# Edits at an antibody interface with a MoaD/ThiS family protein

The target is a MoaD/ThiS family protein from a Bacteroidota bacterium.

Target sequence: MSIQVKLFGPLVDAAGKAEIKIKDIEDTFSLKQEILCQYPAMKDFIFLISVNRKIVKENSTLKSGDEIALLPPFAGG

Starting antibody Fv, heavy chain (HC) and light chain (LC): VH: EVKLVESGGGLVKPGGSLKLSCAASGFNLDDFFMSWVRQTADKRLEWVASINPVDITAYSGSVKGRFTISRDIARNILYLQMSSLRSEDTAMYYCARLEVFDYYFEYWGQGTLVTVSA VL: DVVVTQTPLSLPVSLGDQASISCRSSQSLLDGNGYNYLEWYLQKPGQSPKLLIYKGSNRASGVPDRFSGSGSGTDFTLKISRVEAEDLGVYYCFQNYYASKTFGGGTKLEIK

Structure prediction before any mutation:
């Protein structure tokens, strides 16, 4: 399963791109771990995960077609 | 229908304390970024504090250490606890709900007036 | 803190005039996606502020097309192509990119 992830604000600069593609991810915890592995500069940032325009608070299952975003804790940072 | 109603404003002496409430309806506070914004008599606007869905908070430098933003998710109420009040804290206090991705103040309450005077 | 400087402080106009309000930020508000975190609000007498423009140039729902936002980075402009009586009030720019969120000082749009 392939997941398209949009990045917002300073997270774009940390990753060096505005969108990333992650494969074989089943949940938001695994998504976060894979992102930090591929983009180590993001370890220095606090960010929130949005699934289908809703901020997730706990580990959430992901499915094909989910709209994923990484957001700073407040606008811009 | 989204609705925000502030209450708890009033007259208080310098050095005093006051707790503002913002009753939210039509949505769950748990899901949204929320802010307090104040307006002084000269019509200047000042952002005061914000809280996000995971309870991370931020404060303007003018109120940090004196004000605390919090929320009661079960009752769907946003709070601003104000202490060590000064005359320059005199203002109309608005609560506002932010749009999730674009972060603008999408909905505002009517405000509650706080007057700090000897 | 990021300072946003709004000019003019008062803008007297005749109905039907074009109006222009400037907002300058001490630091760039442009993100890596090309979005500018600069908003414009209008507060009419006796009302709460209402959004006009977000991300520098996007009109909020229900805002007439005579309002337009432009600029990028540090310099931003709100234009009203033909001022109507309902446009009178105080206009504010607001930067929402940095942790310390800041409003401009306001511009009162009023009749000559």
């Amino acid at each position: 399963m392939s997941i398209q992830v949009k990045l917002f604000g300073p997270l774009v600069d940390a990753a060096g791109k505005a969108e990333i593609k992650i494969k074989d991810i089943e949940d938001t915890f695994s998504l976060k771990q894979e992102i930090l592995c591929q983009y180590p500069a993001m370890k220095d940032f606090i960010f929130l995960i949005s699934v289908n325009r809703k901020i997730v608070k706990e580990n959430s299952t992901l499915k094909s077609g989910d709209e994923i975003a990484l957001l700073p804790p407040f606008a811009g940072g | 229908e989204v609705k925000l109603v502030e209450s708890g404003g009033g007259l208080v002496k310098p050095g005093g304390s006051l707790k503002l409430s913002c009753a939210a309806s039509g949505f769950n506070l748990d899901d949204f970024f929320m802010s307090w914004v104040r307006q002084t008599a000269d019509k200047r606007l000042e952002w005061v504090a914000s809280i996000n869905p995971v309870d991370i908070t931020a404060y303007s430098g003018s109120v940090k250490g004196r004000f605390t933003i919090s929320r009661d998710i079960a009752r769907n109420i946003l709070y601003l606890q104000m202490s060590s009040l000064r005359s320059e804290d005199t203002a109309m206090y608005y609560c506002a709900r932010l749009e999730v991705f674009d972060y603008y103040f999408e909905y505002w309450g009517q405000g509650t007036l706080v007057t700090v005077s000897a | 803190d990021v300072v946003v400087t709004q000019t003019p402080l008062s803008l007297p106009v005749s109905l039907g005039d074009q109006a222009s309000i400037s907002c300058r930020s001490s630091q760039s508000l442009l993100d890596g996606n090309g979005y500018n975190y600069l908003e414009w609000y209008l507060q009419k007498p006796g009302q709460s502020p209402k959004l006009l423009i977000y991300k520098g140039s996007n009109r909020a729902s229900g805002v007439p097309d005579r309002f337009s936002g432009s600029g990028s980075g540090t310099d931003f402009t709100l234009k009203i192509s033909r001022v109507e009586a309902e446009d009178l009030g105080v206009y504010y720019c607001f930067q929402n990119y940095y942790a310390s969120k800041t409003f401009g000082g306001g511009t009162k749009l009023e009749i000559k």

Structures and binding effects here are all computed, not measured; they are plausible, but they remain predictions. Residues are numbered straight along each chain.

## HC Ile56 to glutamine, LC Gly32 to serine, LC Tyr97 to tryptophan, LC Lys101 to tyrosine

The starting design is the first incumbent. In CDR-H2, HC Ile56 lies against target Pro73 and Phe74. In CDR-L1, LC Gly32 only grazes target Val12 and Asp13. In CDR-L3, LC Tyr97 rests on target Gly76, and the LC Lys101 side chain hydrogen-bonds to the backbone of target Ala75. Rate the four edits together as positive, negative or null for predicted affinity.

Positive, most likely, and by a clear margin; all four are carried forward. In the model, Trp97 covers target Gly9, Gly76 and Gly77 and pairs backbone to backbone with Gly77. Ser32 hydrogen-bonds to Asp13, Tyr101 lies on Ala75, and Gln56 keeps Phe74 but not Pro73. The larger aromatic surface on the light chain may help, though the edits cannot be separated.

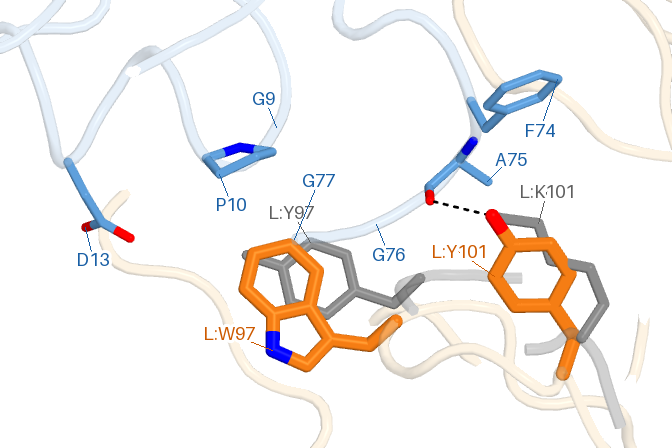
Tryptophan in place of LC Tyr97 and tyrosine in place of LC Lys101 (old side chains gray, new ones orange), with target residues including Gly9, Ala75, Gly76 and Gly77 in blue. In every panel, a dashed line is a polar contact in that particular model; the text follows the consensus of the predictions, so the two can differ.

## HC Asp31 to tyrosine, HC Phe33 to leucine, HC Asn52 to glutamine, HC Val54 to glycine

This step edits CDR-H1 and CDR-H2. In the incumbent, HC Asp31 sits at the edge of target Lys54, and HC Phe33 lies against target Leu48 and Ile55. The HC Asn52 side chain hydrogen-bonds to the backbone of target Pro73 and touches Phe74, while HC Val54 covers target Leu48 and Lys57. Could you kindly say whether the set improves the predicted affinity?

No, affinity is expected to drop, and by a lot; the incumbent stays. The model does not settle on a trustworthy arrangement for the edited binder, so there are no new contacts to read. Trimming two hydrophobic side chains may weaken the heavy chain's hold, but nothing here shows which edit matters most.

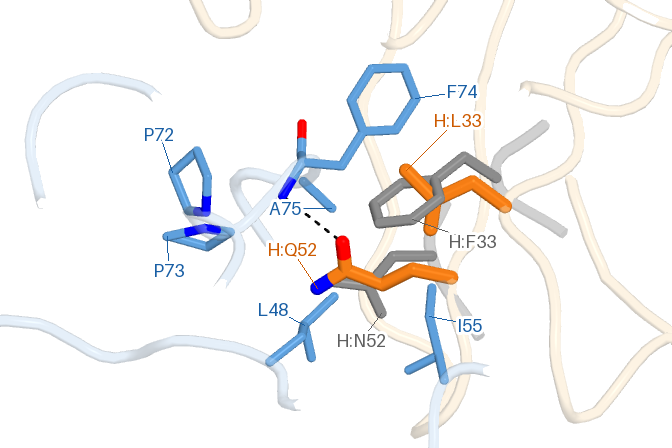
Glutamine in place of HC Asn52 and leucine in place of HC Phe33, with target residues including Leu48, Ile55, Pro73 and Phe74.

## HC Pro53 to tryptophan, LC Tyr37 to asparagine

HC Pro53, in CDR-H2, rests on target Ile55. LC Tyr37, in CDR-L1, rests on target Gly76. Evaluate how tryptophan at the first position and asparagine at the second compare with the incumbent.

The pair probably underperforms it, with a large predicted loss, and is set aside. Trp53 actually gains surface, reaching target Phe47, Leu48, Lys57, Pro72 and Pro73. Asn37 has no steady contact with the target, and LC Trp97 loses Gly9. The smaller, polar asparagine may be a poor substitute for an aromatic ring, but the tryptophan could also be at fault. Either way, added contact does not guarantee a better prediction.

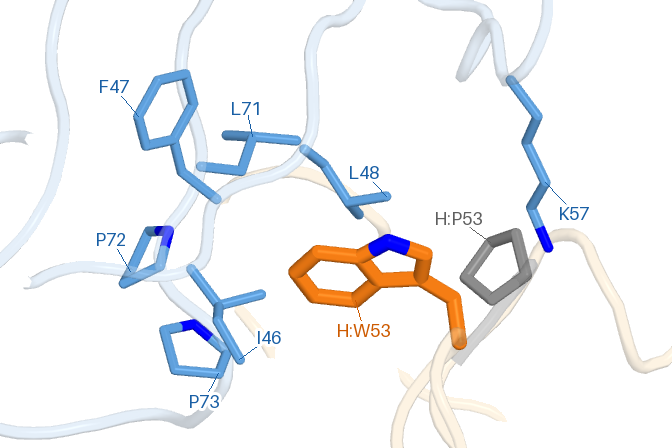
Tryptophan in place of HC Pro53, with target residues including Phe47, Leu48, Lys57, Pro72 and Pro73.

## HC Ile51 to phenylalanine, LC Ser32 to aspartate

HC Ile51, in CDR-H2, only skims target Phe74. LC Ser32, gained in the first step, hydrogen-bonds to target Asp13. Rate phenylalanine and aspartate at these positions as positive, negative or null for predicted affinity.

Negative, most likely, and plainly so; the incumbent stays. Phe51 still only skims Phe74. Asp32 now lies against target Asp13, one negative charge beside another, and LC Tyr37 loses its contact with Gly76. Repulsion between the two acids is a likely contributor, though the heavy-chain edit was made at the same time.

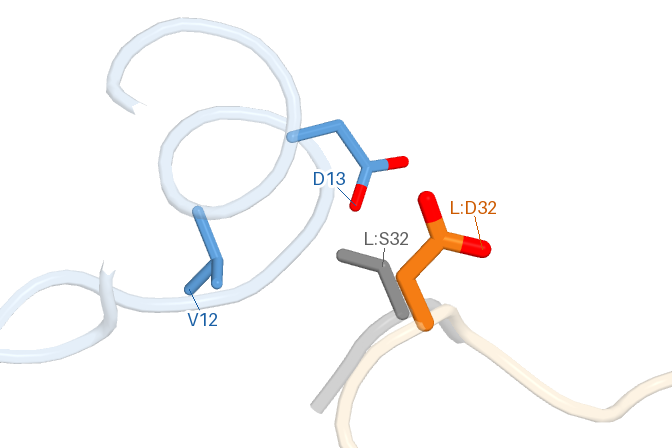
Aspartate in place of LC Ser32, with target Val12 and Asp13.

## HC Asp30 to tryptophan, HC Ser50 to histidine

HC Asp30, in CDR-H1, holds target Lys57 in two ways: a hydrogen bond from its backbone and a salt bridge from its side chain. HC Ser50, in CDR-H2, lies against target Phe74. Would you say that tryptophan and histidine here improve the predicted affinity?

No, affinity is expected to drop, by a clear margin, and neither edit is kept. Trp30 keeps the backbone hydrogen bond and lies on Lys57, but the salt bridge is gone. His50 still touches Phe74. Losing a negative charge beside a lysine is a reasonable suspect. The light chain also loses contacts with target Gly76 and Gly77, which these edits do not directly explain.

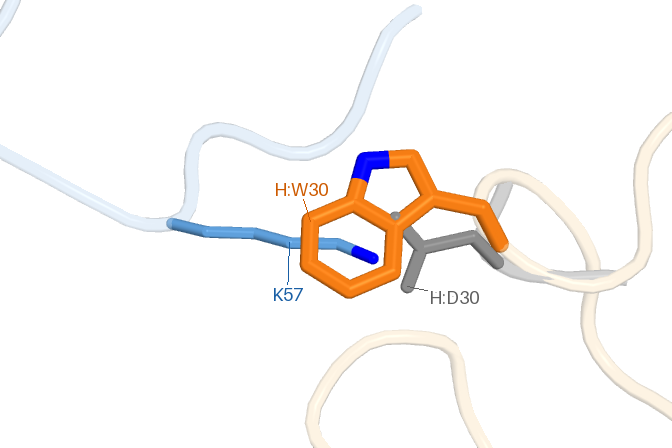
Tryptophan in place of HC Asp30, with target Lys57.

## HC Val100 to aspartate, HC Tyr103 to threonine

Both positions are in CDR-H3. HC Val100 lightly touches target Arg53 and Leu71. HC Tyr103 does more: its side chain hydrogen-bonds to the backbone of target Pro72 and lies against Phe74 and Ala75. Evaluate the two edits against the incumbent.

They probably underperform it, with a large predicted loss, so the incumbent stays. Thr103 reaches only Ala75, and Asp100 has no steady contact with the target. LC Trp97 also loses Gly9 and Gly76. Threonine has no aromatic ring and is much smaller than tyrosine, which fits the lost contacts at position 103; the share owed to Asp100 is unknown.

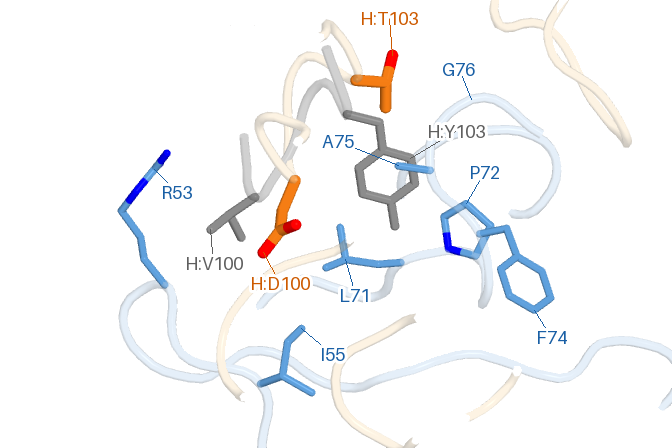
Threonine in place of HC Tyr103 and aspartate in place of HC Val100, with target residues including Arg53, Leu71, Pro72, Phe74 and Ala75.

## HC Asp30 to glutamate, HC Glu99 to aspartate, LC Tyr37 to phenylalanine, LC Tyr101 to lysine

HC Asp30 holds target Lys57 as before, and HC Glu99, in CDR-H3, forms a salt bridge with target Arg53. LC Tyr37 rests on target Gly76, and LC Tyr101 on Ala75. The last edit restores the starting lysine. Rate the set as positive, negative or null for predicted affinity.

Negative, most likely, and strongly so; none of the set is kept. Glu30 preserves every contact with Lys57, as an acid of the same charge might. Asp99, however, has no steady contact with Arg53, perhaps because its side chain is shorter. Phe37 merely brushes Gly76, and Lys101 returns to hydrogen-bonding the backbone of Ala75. The lost salt bridge stands out, but it is not isolated.

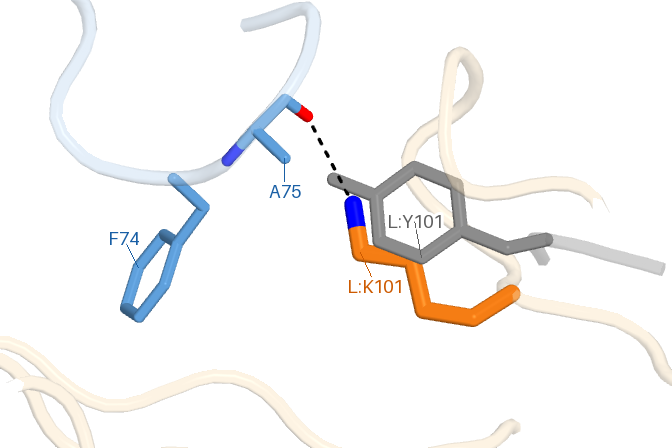
Lysine in place of LC Tyr101, with target Phe74 and Ala75.

## HC Ile51 to valine, HC Tyr103 to valine, LC Asn33 to aspartate, LC Asn96 to leucine

HC Ile51 skims target Phe74, and HC Tyr103 makes the contacts described earlier with Pro72, Phe74 and Ala75. LC Asn33, in CDR-L1, lies against target Val12. LC Asn96, in CDR-L3, pairs backbone to backbone with target Gly76. I'd be obliged to know whether these four edits improve the predicted affinity.

No, affinity is expected to drop, clearly though not drastically, and the incumbent stays. Val103 just reaches Gly76, Asp33 has no steady contact, and Leu96 loses the backbone pairing. HC Phe33 gains Pro73 and Phe74, evidently without making up the difference. Valine offers neither tyrosine's ring nor its hydroxyl, a likely part of the loss.

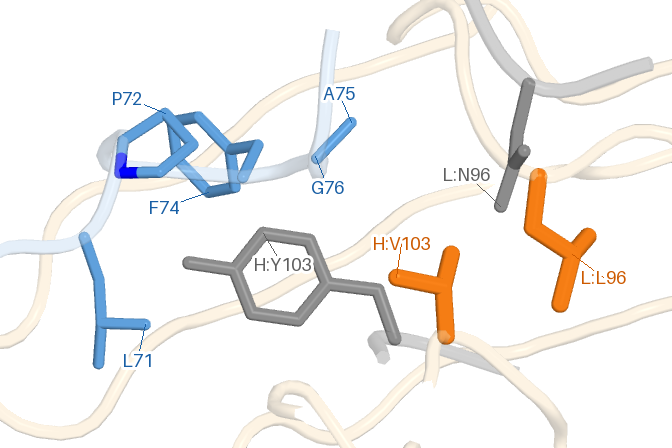
Valine in place of HC Tyr103 and leucine in place of LC Asn96, with target residues including Pro72, Phe74, Ala75 and Gly76.

## HC Asp55 to glycine, LC Asp31 to serine

HC Asp55 is in CDR-H2 and LC Asp31 in CDR-L1. Neither has a steady contact with the target. Evaluate glycine and serine at these positions against the incumbent.

The pair probably outperforms it, by a clear margin, and becomes the new incumbent. Gly55 and Ser31 make no steady contact either. Elsewhere, HC Phe33 gains target Pro73 and HC Asn52 gains Leu48. Both edits remove a negative charge, but the contacts do not show why that should help, so the cause stays open.

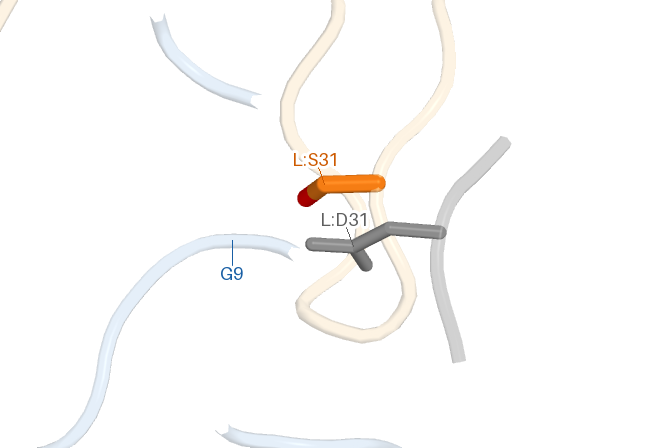
Serine in place of LC Asp31, with target Gly9.

## HC Asp31 to glutamine, HC Phe101 to aspartate

In the new incumbent, HC Asp31 forms salt bridges with target Lys54 and Lys57. HC Phe101, in CDR-H3, lies against target Phe8, Arg53, Ala69 and Leu71. Rate glutamine and aspartate here as positive, negative or null for predicted affinity.

Negative, most likely, with a large loss; the incumbent stays. Gln31 only brushes Ile55, and both salt bridges vanish. Asp101 hydrogen-bonds to target Ser50 and touches Arg53, but leaves Phe8, Ala69 and Leu71. A charged side chain is a poor match for that largely hydrophobic patch, and an uncharged one cannot pair with lysines as aspartate does. Either edit could be costly.

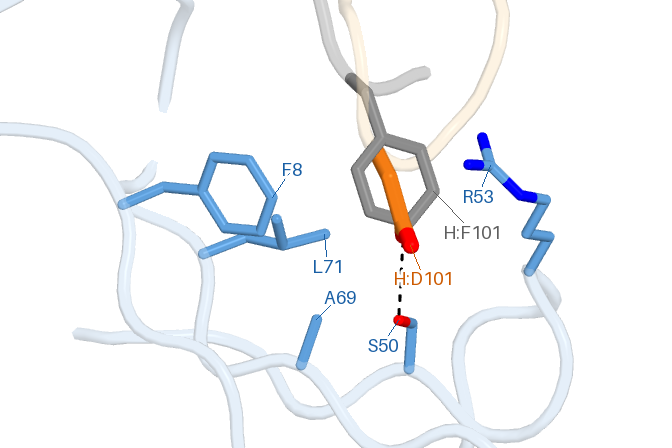
Aspartate in place of HC Phe101, with target Phe8, Ser50, Arg53, Ala69 and Leu71.

## HC Phe33 to valine, HC Tyr103 to histidine, LC Tyr37 to leucine, LC Asn96 to valine

HC Phe33 lies against target Leu48 and Pro73. HC Tyr103 hydrogen-bonds to the backbone of Pro72 and covers Phe74, Ala75 and Gly76. LC Tyr37 rests on Gly76, with which LC Asn96 pairs through its backbone. Do these edits, taken together, improve the predicted affinity?

No, affinity is expected to drop, and heavily; all four are set aside. Val33 touches only Phe74. His103 hydrogen-bonds to the backbone of Phe74 instead and keeps Ala75 and Gly76. Leu37 shifts to Gly77, and Val96 loses its pairing. Three aromatic side chains give way to smaller ones, which may explain some of the loss, but no single edit can be blamed.

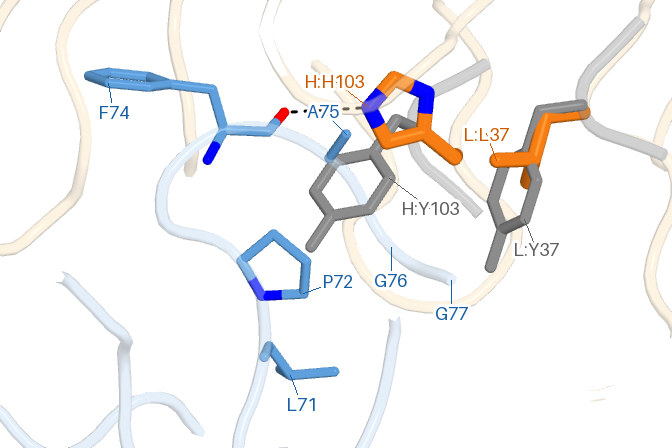
Histidine in place of HC Tyr103 and leucine in place of LC Tyr37, with target residues including Pro72, Phe74, Ala75, Gly76 and Gly77.

## HC Gly55 to aspartate, LC Ser32 to glycine, LC Trp97 to tyrosine, LC Ala99 to isoleucine

The first three edits restore starting residues. HC Gly55 has no steady target contact. LC Ser32 hydrogen-bonds to target Asp13 and lies on Val12. LC Trp97 covers Gly9, Gly76 and Gly77, and LC Ala99, in CDR-L3, skims Ala75. Evaluate the set against the incumbent.

It probably underperforms, by a clear margin, and the incumbent stays. Gly32 only grazes Asp13, Tyr97 loses Gly9 but keeps the two glycines, and Ile99 makes no steady contact. HC Asp31 also loses both its salt bridges. Glycine has no side chain to replace serine's hydrogen bond, one plausible cost among several.

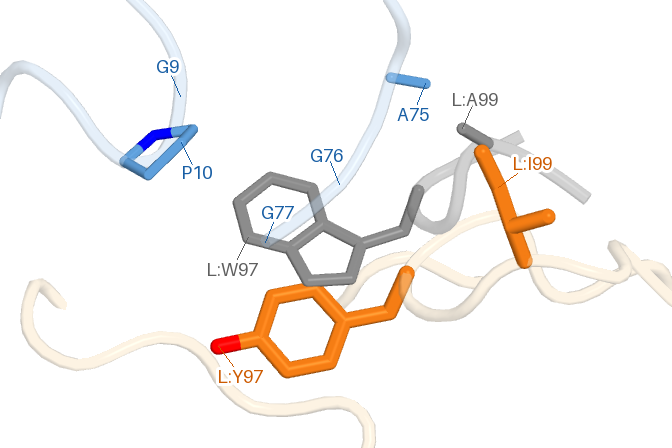
Tyrosine in place of LC Trp97 and isoleucine in place of LC Ala99, with target residues including Gly9, Ala75, Gly76 and Gly77.

## HC Tyr103 to phenylalanine, LC Tyr101 to valine

HC Tyr103 holds the backbone of target Pro72 and covers Phe74, Ala75 and Gly76. LC Tyr101 hydrogen-bonds through its side chain to the backbone of Phe74 and lies against Phe74 and Ala75. Rate the two edits as positive, negative or null for predicted affinity.

Negative, most likely, and by a large margin; neither is kept. Phe103 touches only Pro72, and Val101 has no steady contact. HC Asp31 loses its salt bridges too. Both edits remove a tyrosine hydroxyl, so neither new side chain can make the old hydrogen bond, a likely part of the cost.

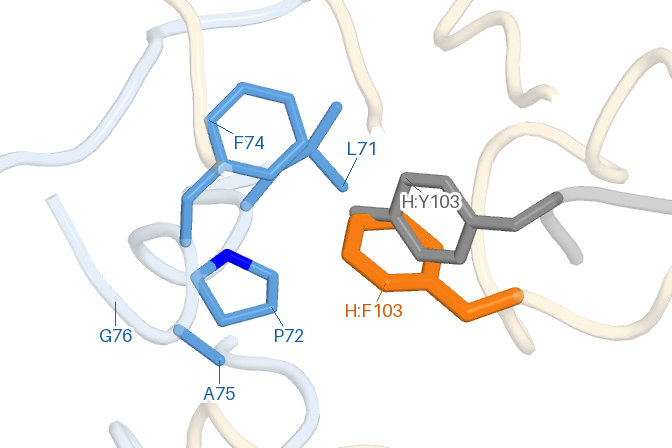
Phenylalanine in place of HC Tyr103, with target residues including Pro72, Phe74, Ala75 and Gly76.

## HC Tyr103 to phenylalanine, LC Trp97 to asparagine

The same heavy-chain edit returns with a different partner. LC Trp97 lies over target Gly9, Gly76 and Gly77 and pairs with Gly77 through its backbone. Can you tell me whether this combination improves the predicted affinity?

No, affinity is expected to drop, again heavily, and the incumbent stays. Phe103 now keeps Phe74 and Ala75 but not the hydrogen bond to Pro72. The Asn97 side chain hydrogen-bonds to the backbone of Gly77, yet the broad tryptophan surface is gone. Either loss could matter, and the partner edits prevent a clean verdict on Phe103.

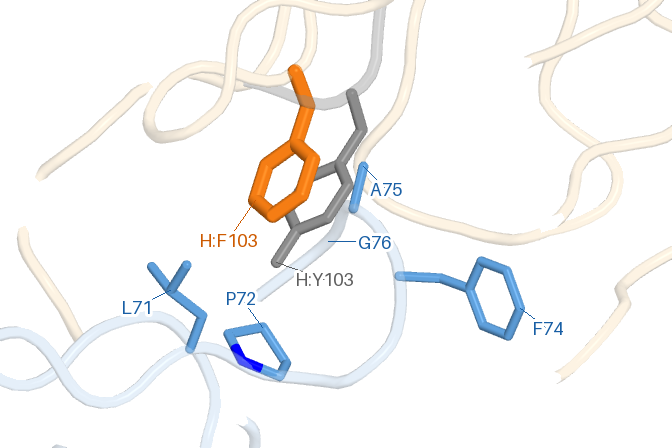
Phenylalanine in place of HC Tyr103, with target residues including Pro72, Phe74, Ala75 and Gly76.

## HC Ala58 to isoleucine, LC Trp97 to tyrosine

HC Ala58, in CDR-H2, lies against target Phe74. LC Trp97 makes the contacts just described. Evaluate isoleucine and tyrosine at these positions against the incumbent.

They probably underperform it, by a clear margin, and are not carried forward. Ile58 still rests on Phe74. Tyr97 now only skims Ala75 and Gly76, without the backbone pairing to Gly77, and HC Asn52 loses Leu48. Tyrosine's smaller ring system may cover less of the glycine tail, though the bulkier Ile58 could also contribute.

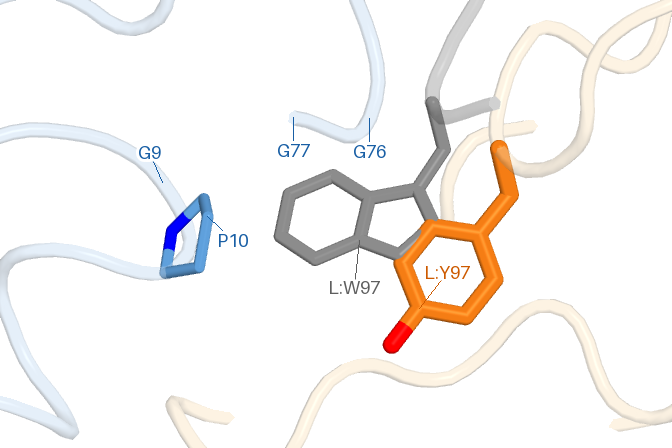
Tyrosine in place of LC Trp97, with target Gly9, Pro10, Gly76 and Gly77.

## The best design and what this target wants

The best design is the one reached with HC Gly55 and LC Ser31, on top of HC Gln56, LC Ser32, LC Trp97 and LC Tyr101. It is predicted to bind far better than the start.

Final design: VH: EVKLVESGGGLVKPGGSLKLSCAASGFNLDDFFMSWVRQTADKRLEWVASINPVGQTAYSGSVKGRFTISRDIARNILYLQMSSLRSEDTAMYYCARLEVFDYYFEYWGQGTLVTVSA VL: DVVVTQTPLSLPVSLGDQASISCRSSQSLLSSNGYNYLEWYLQKPGQSPKLLIYKGSNRASGVPDRFSGSGSGTDFTLKISRVEAEDLGVYYCFQNWYASYTFGGGTKLEIK

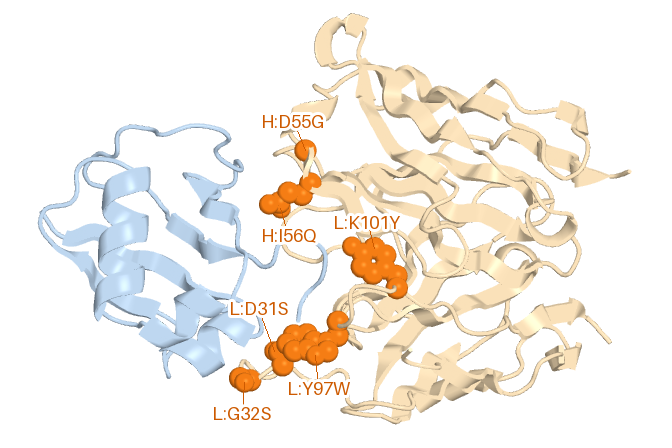
The whole final complex, target pale blue and binder pale orange, with the side chains that differ from the start as orange spheres.

The predictions favor aromatic side chains around the target's C-terminal stretch, Pro72 to Gly77. HC Tyr103 seems to need both ring and hydroxyl: threonine, valine, histidine and phenylalanine all appear in losing sets. LC Trp97 is favored over tyrosine and asparagine, and LC Tyr101 over lysine and valine. LC Tyr37 also belongs to the incumbent, while asparagine, phenylalanine and leucine there all came with losses.

Opposite target Arg53, Lys54 and Lys57, acids suit best: HC Glu99, Asp31 and Asp30. Glutamate at position 30 keeps the modelled contacts, but its set lost for reasons that cannot be assigned. HC Phe101 suits the hydrophobic patch of Phe8, Ala69 and Leu71, where a charge looks unwise. HC Phe33 is favored over leucine and valine.

Near target Asp13, a small polar residue such as LC Ser32 looks better than glycine or a second acid. The predictions also lean against aspartate at HC 55, without a contact to explain it. Every step here combined edits, so each of these preferences is a lead to test alone, not a settled rule.